Designing a nanobody against a DUF5655 domain-containing protein

The target is a DUF5655 domain-containing protein from Eubacteriales: MTDDELLFFDSMPQMLPIYEAFCQGLADRGLAFTAKVSRTQISLRNRYVFAAVSLPWRKVKGWPEEYLLVSLGLSYHKESPRVAVATEPYPNRWTHHILLTTSKEVDAELLDWTEEAYRFALIK

The starting nanobody, numbered sequentially along its chain: EVKLVESGGGLVQPGGSLRLSCAASGGISSFIDLGWYRQTPGKQRDLVADINEFDLPLYGDSVKGRFTISRDNTKNTVYLQMNSLKPEDTAVYYCARESVYQQNGKLSFYDYWGQGTQVTVSS

Here is the predicted structure of the unmutated complex.
Amino acid sequence: MTDDELLFFDSMPQMLPIYEAFCQGLADRGLAFTAKVSRTQISLRNRYVFAAVSLPWRKVKGWPEEYLLVSLGLSYHKESPRVAVATEPYPNRWTHHILLTTSKEVDAELLDWTEEAYRFALIK
Amino acid sequence: EVKLVESGGGLVQPGGSLRLSCAASGGISSFIDLGWYRQTPGKQRDLVADINEFDLPLYGDSVKGRFTISRDNTKNTVYLQMNSLKPEDTAVYYCARESVYQQNGKLSFYDYWGQGTQVTVSS
Repeated sequence: MTDDELLFFDSMPQMLPIYEAFCQGLADRGLAFTAKVSRTQISLRNRYVFAAVSLPWRKVKGWPEEYLLVSLGLSYHKESPRVAVATEPYPNRWTHHILLTTSKEVDAELLDWTEEAYRFALIK
Repeated sequence: EVKLVESGGGLVQPGGSLRLSCAASGGISSFIDLGWYRQTPGKQRDLVADINEFDLPLYGDSVKGRFTISRDNTKNTVYLQMNSLKPEDTAVYYCARESVYQQNGKLSFYDYWGQGTQVTVSS
């Protein structure tokens, strides 16, 4: 974990353990990646960006005050109650946004979805 | 270092079209996180269009439906297709890239800018 990644969580440090659990889950599966910190997100990439995480920017009706937003890129629309928002900005390119409020929500299902996005990014 | 070179500006009549290009070189990854901004004399630079790593475009309200941002990662180039141009679109258009650094134990961000290209929409 880089210093830039740690400093990204200064505004909401209680979300850092969720991010750490997410990255550790990927590492435990042998999924190597690099992280890039920007104003609004941390992007995770292998050959391409397969996932990103972000913190709340503005109040969204129906969303918790504090969360880590995980965004996953897939070639299809994954339907699940855990997907808070899904958009298709380009044909067969779906971005899925999942809200995490505890590190326990970094579970096998989320990591399976993330691994699917990881493998999609390798071949696209 | 990173170099950003804008091109494609010019003089056009109202209702016309232009396509701007921003070529990036020098340490840019295969993903380009560049945005387009514009500036008129005496004003701050305004966001025109941005495209994120997931190819999700974001537009300023005044250009929605008329401008389209796209990118070609094989050429490290970002494009802005500008249609239905109006005199109020007259400005210097810049592409920009965000850089991150640490300052006083906190993250700080610096926008790295190209030289700009003039777009003039007039009869």

All structures and binding effects described here are computed predictions rather than laboratory measurements.

1. What happens on changing the binder's phenylalanine 54 to tyrosine in CDR2 and glutamate 98 to leucine in CDR3? Predicted affinity falls. Phe54 originally lies against the target's Val49, Phe50, Ala51 and Ser71 through Gly73, while Glu98 forms a salt bridge with target Arg39. Leucine cannot pair with that charge, a possible cause, but the variant has no reliable pose and neither change is isolated. The starting design stays.

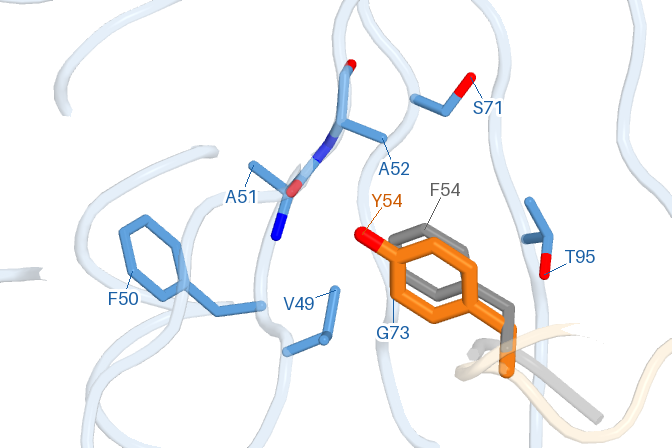
Phenylalanine 54 to tyrosine, overlaid on the earlier pose near target Val49, Phe50 and Ser71, with the old side chain gray, the new one orange and target residues blue. Each close-up shows one of several predicted models, with close polar atoms joined by dashes; the text follows the consensus of the predictions, so the two can differ.

2. How does the binder respond to phenylalanine 31 to tyrosine in CDR1 with glycine 105 to glutamate in CDR3? It is predicted to bind more weakly, and both changes are dropped. Phe31 rests on target Tyr48, and Gly105 grazes target Leu7 and Asp10. A new acid near Asp10 might be repelled, though the variant's placement is too uncertain to tell.

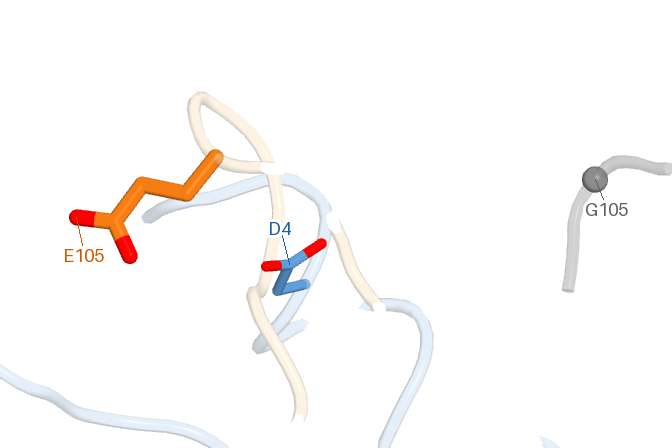
Glycine 105 to glutamate, overlaid on the earlier pose beside target Asp4.

3. What about aspartate 55 to alanine and leucine 58 to arginine, both in CDR2? Predicted affinity rises, making this the best design so far. Ala55 settles against target Pro89, which the aspartate only brushed. Arg58 reaches target Thr40 and Trp57, where leucine had no lasting contact; arginine's long chain and flat tip often suit aromatic rings. Binder Asp33 also gains a hydrogen bond to target Ser38. Either change could be responsible, and both are carried forward.

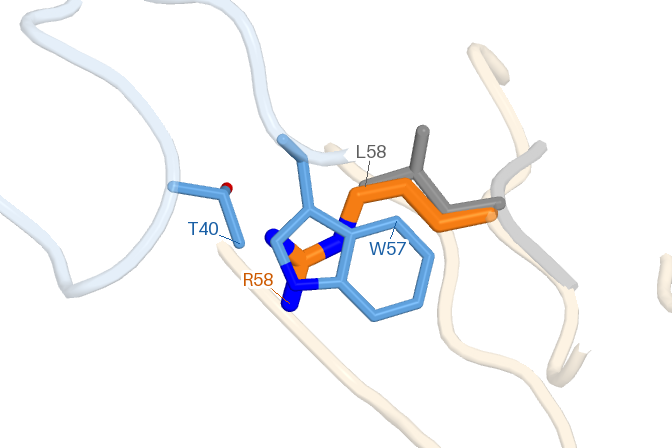
Leucine 58 to arginine near target Thr40 and Trp57, with the old binder overlaid on the new pose.

4. What follows from arginine 58 to asparagine together with glutamine 102 to tyrosine in CDR3? The pair is predicted to impair binding severely and is discarded. Asparagine may be too short to replace arginine against target Thr40 and Trp57, and a bulky tyrosine may disrupt Gln102's hydrogen bond to target Asp4. Without a dependable pose, both explanations are tentative.

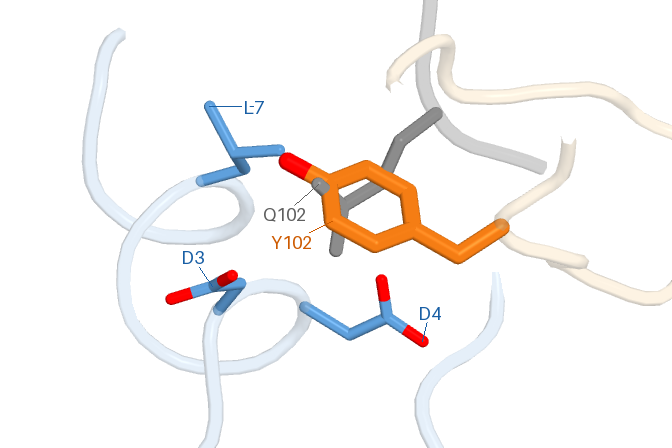
Glutamine 102 to tyrosine beside target Asp3, Asp4 and Leu7.

5. What does leucine 56 to threonine in CDR2 do alone? It is predicted to be deleterious in this design, so leucine stays. Leu56 lies against target His97. Threonine is shorter and more polar, but the variant cannot be placed with confidence, so contacts do not explain the result.

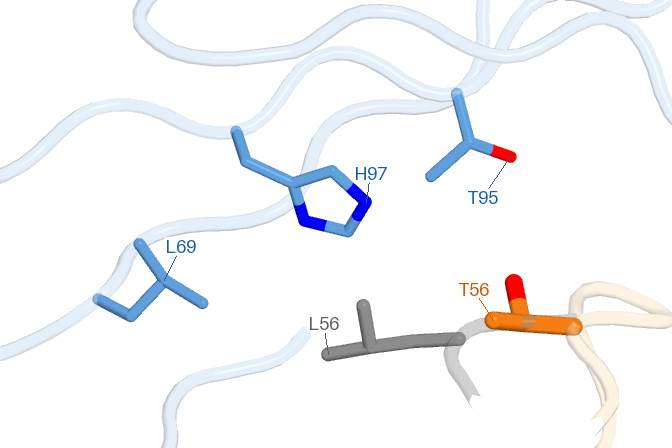
Leucine 56 to threonine near target Leu69, Thr95 and His97.

6. How do serine 30 to arginine in CDR1 and glutamate 98 to aspartate fare? The design is predicted to bind more tightly and becomes the best so far. Asp98 keeps the salt bridge to target Arg39 and the hydrogen bond to its backbone, while giving up contact with target Ser38. Position 30 trades a faint contact with target Lys36 for one with Tyr48. The shorter acid appears sufficient, but these contacts offer no clear reason for the gain.

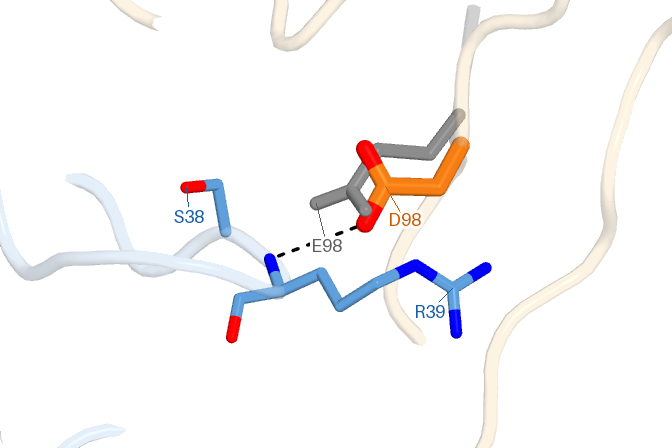
Glutamate 98 to aspartate beside target Ser38 and Arg39.

7. What comes of aspartate 50 to leucine with phenylalanine 54 to tyrosine, both in CDR2? Predicted affinity drops, and neither is kept. Position 50 only skims target Thr40 either way. Tyr54 occupies much the same patch as phenylalanine and adds a hydrogen bond to the backbone of target Val49, while binder Asp98 loses its bond to the target Arg39 backbone. Burying a hydroxyl may cost more than it returns, although Leu50 could also be responsible.

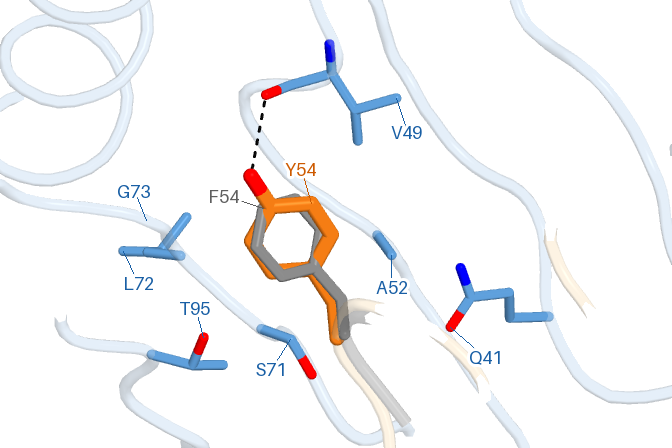
Phenylalanine 54 to tyrosine among target Val49, Ala52, Ser71 and Thr95.

8. What if the changes are serine 29 to tryptophan in CDR1 and phenylalanine 54 to glutamine? The design is predicted to bind far more weakly and is set aside. Ser29 has only a glancing contact with target Arg45, whereas Phe54 covers a largely nonpolar patch including target Val49, Ala51 and Ala52. A polar amide probably suits that surface poorly, and tryptophan may crowd its surroundings, but no trustworthy pose emerges.

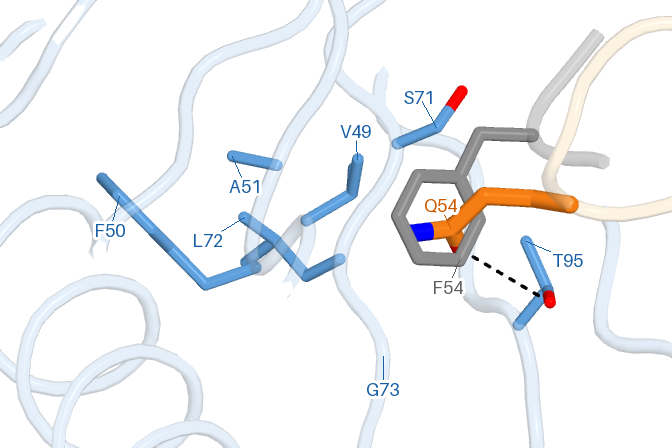
Phenylalanine 54 to glutamine among target Val49, Phe50, Ala51 and Ser71.

9. What is the effect of phenylalanine 54 to leucine with aspartate 98 to glutamate? Together they are predicted to impair binding and are not retained. Leu54 touches target Val49, Phe50 and Ala51 but loses Ala52, Ser71, Gly73 and Thr95. Glu98 still pairs with target Arg39, while binder Asp33 loses hydrogen bonds to target Ser38 and Thr40. Thinner packing at position 54 plausibly contributes.

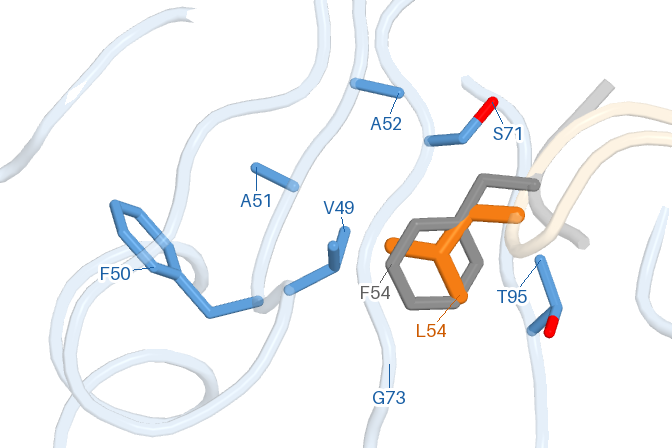
Phenylalanine 54 to leucine near target Val49, Phe50, Ala51 and Gly73.

10. And phenylalanine 54 to leucine by itself? Predicted affinity falls, so Phe54 remains. Leucine keeps target Val49, Ala51, Ser71 and Thr95 but misses Ala52 and Gly73, and a backbone hydrogen bond shifts from Ser71 to Thr95. This isolated change suggests that being hydrophobic is not enough: the patch seems to favor a broad, flat ring.

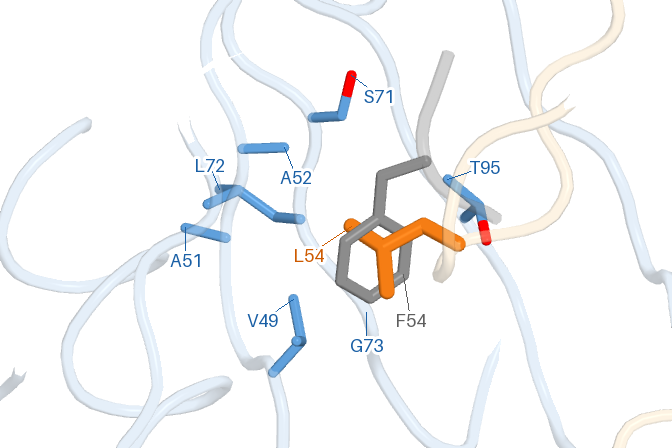
Phenylalanine 54 to leucine near target Val49, Ala52, Ser71 and Thr95.

11. How does phenylalanine 54 to tyrosine combine with phenylalanine 109 to leucine in CDR3? The combination is predicted to be strongly deleterious and is rejected. Phe109 lies against target Ser38 and Arg39, so the changes alter both that contact and the one around target Val49. Disturbing two sites at once may explain the size of the drop, but the new pose is unresolved.

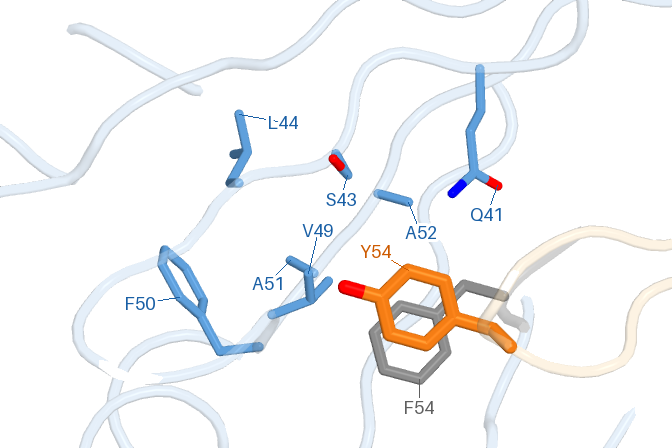
Phenylalanine 54 to tyrosine, overlaid on the earlier pose near target Gln41, Val49 and Ala51.

12. What do aspartate 98 to glycine and valine 100 to leucine do in CDR3? Predicted affinity falls sharply, and both are dropped. Glycine gives up the salt bridge and hydrogen bond with target Arg39. Leu100 meets target Val37 as valine did, while binder Leu107 loses contact with target Asp4. The missing acid is the likeliest cause, though it is not tested alone.

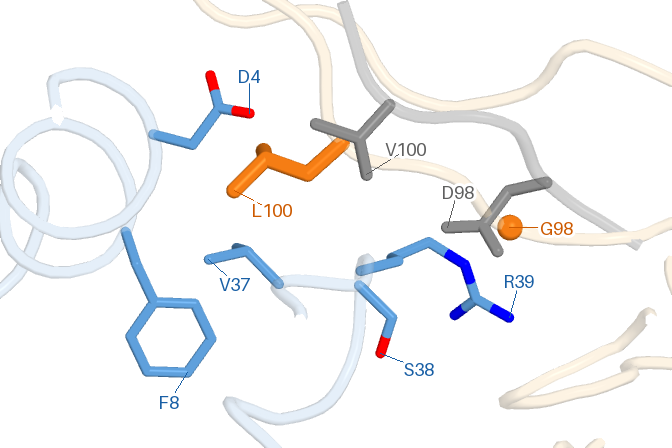
Valine 100 to leucine and aspartate 98 to glycine near target Val37, Ser38 and Arg39.

13. Where do glutamate 53 to glutamine and alanine 55 to valine in CDR2 lead? The design is predicted to bind more weakly and goes no further. Position 53 makes only marginal contacts in either form. Ala55 has a backbone hydrogen bond with target Gln41, which Val55 loses, merely brushing target Gln41, Ser54 and His97. The branched side chain may nudge the loop out of position.

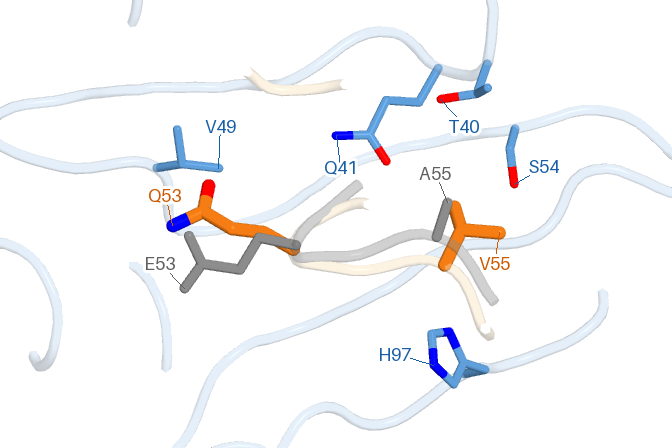
Alanine 55 to valine and glutamate 53 to glutamine near target Gln41, Val49 and His97.

14. What results from arginine 58 to alanine with tyrosine 59 to aspartate in CDR2? The pair is predicted to be neutral, leaving the best design so far unchanged. Alanine gives up the packing against target Thr40 and Trp57, but Asp59 forms a salt bridge with the target's own Arg58, which tyrosine hardly reached. The gains and losses may roughly cancel.

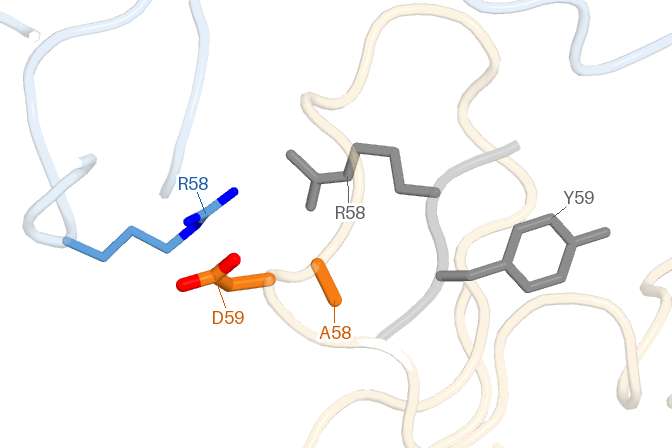
Arginine 58 to alanine and tyrosine 59 to aspartate near target Arg58, with the old binder overlaid on the new pose.

15. How does leucine 107 to valine in CDR3 turn out? It is predicted to impair binding greatly, so leucine is retained. Leu107 nestles against Asp4, Leu7 and Phe8 on a target helix. The variant lacks a reliable pose, but valine, shorter and branched closer to the backbone, probably cannot fill the same space.

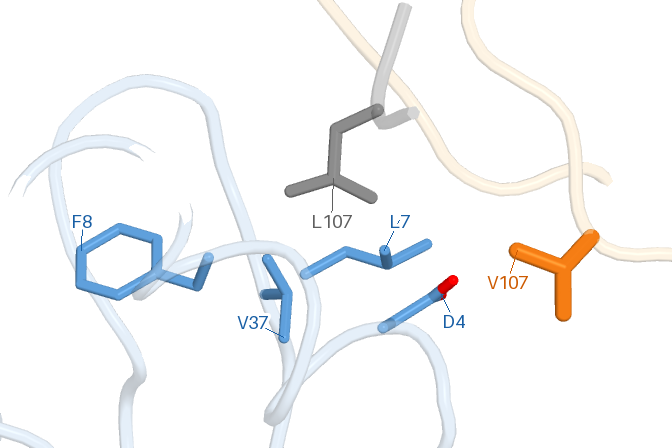
Leucine 107 to valine, overlaid on the earlier pose near target Asp4, Leu7 and Phe8.

16. What does leucine 56 to threonine do in the best design so far? Predicted affinity rises greatly, and the change is kept. Leu56 contacts target Trp63 and His97, whereas Thr56 retains only His97. Binder Ile32 gains packing against target Lys36, Ser38 and Gln41, although Phe31 leaves target Val49 and Asp98 loses its hydrogen bond to the target Arg39 backbone. The same change is unfavorable in design 5, which lacks Arg30 and Asp98, so the smaller side chain may allow a useful resettling only in this background.

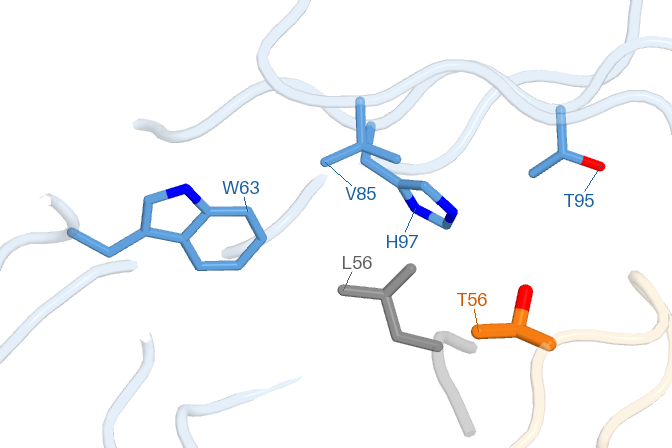
Leucine 56 to threonine near target Trp63, Val85, Thr95 and His97.

Design 16 is the best overall and is predicted to bind far more tightly than the start, with moderate confidence in its modelled interface. It carries serine 30 to arginine, aspartate 55 to alanine, leucine 56 to threonine, leucine 58 to arginine and glutamate 98 to aspartate.

Its sequence: EVKLVESGGGLVQPGGSLRLSCAASGGISRFIDLGWYRQTPGKQRDLVADINEFATPRYGDSVKGRFTISRDNTKNTVYLQMNSLKPEDTAVYYCARDSVYQQNGKLSFYDYWGQGTQVTVSS

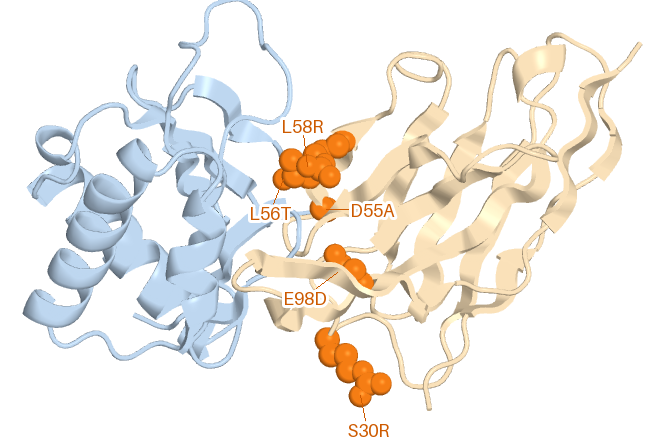
The whole final complex, with the target pale blue, the binder pale orange and side chains that differ from the start as orange spheres.

What does this target want from a binder? The predictions favor two hydrophobic anchors: phenylalanine at 54 on the patch around target Val49, Ala51 and Gly73, and leucine at 107 against target Leu7 and Phe8. They also favor acids around target Arg39, where binder Asp98 and Asp111 form salt bridges with Phe109 packed alongside. In the final model, binder Asp33 hydrogen-bonds to the same loop, Gln102 bonds to target Asp4, and Glu53 pairs with target Arg45.

In CDR2, the favored combination is a small alanine at 55 against target Pro89, threonine at 56 against target His97 when Arg30 and Asp98 are present, and arginine at 58 against target Trp57, though Ala58 with Asp59 does about as well in the background tested. The predictions argue against shortening Leu107 or replacing Phe54 with leucine. With less certainty, because the changes come in pairs, they also disfavor tyrosine or glutamine at 54 and removing the negative charge at 98.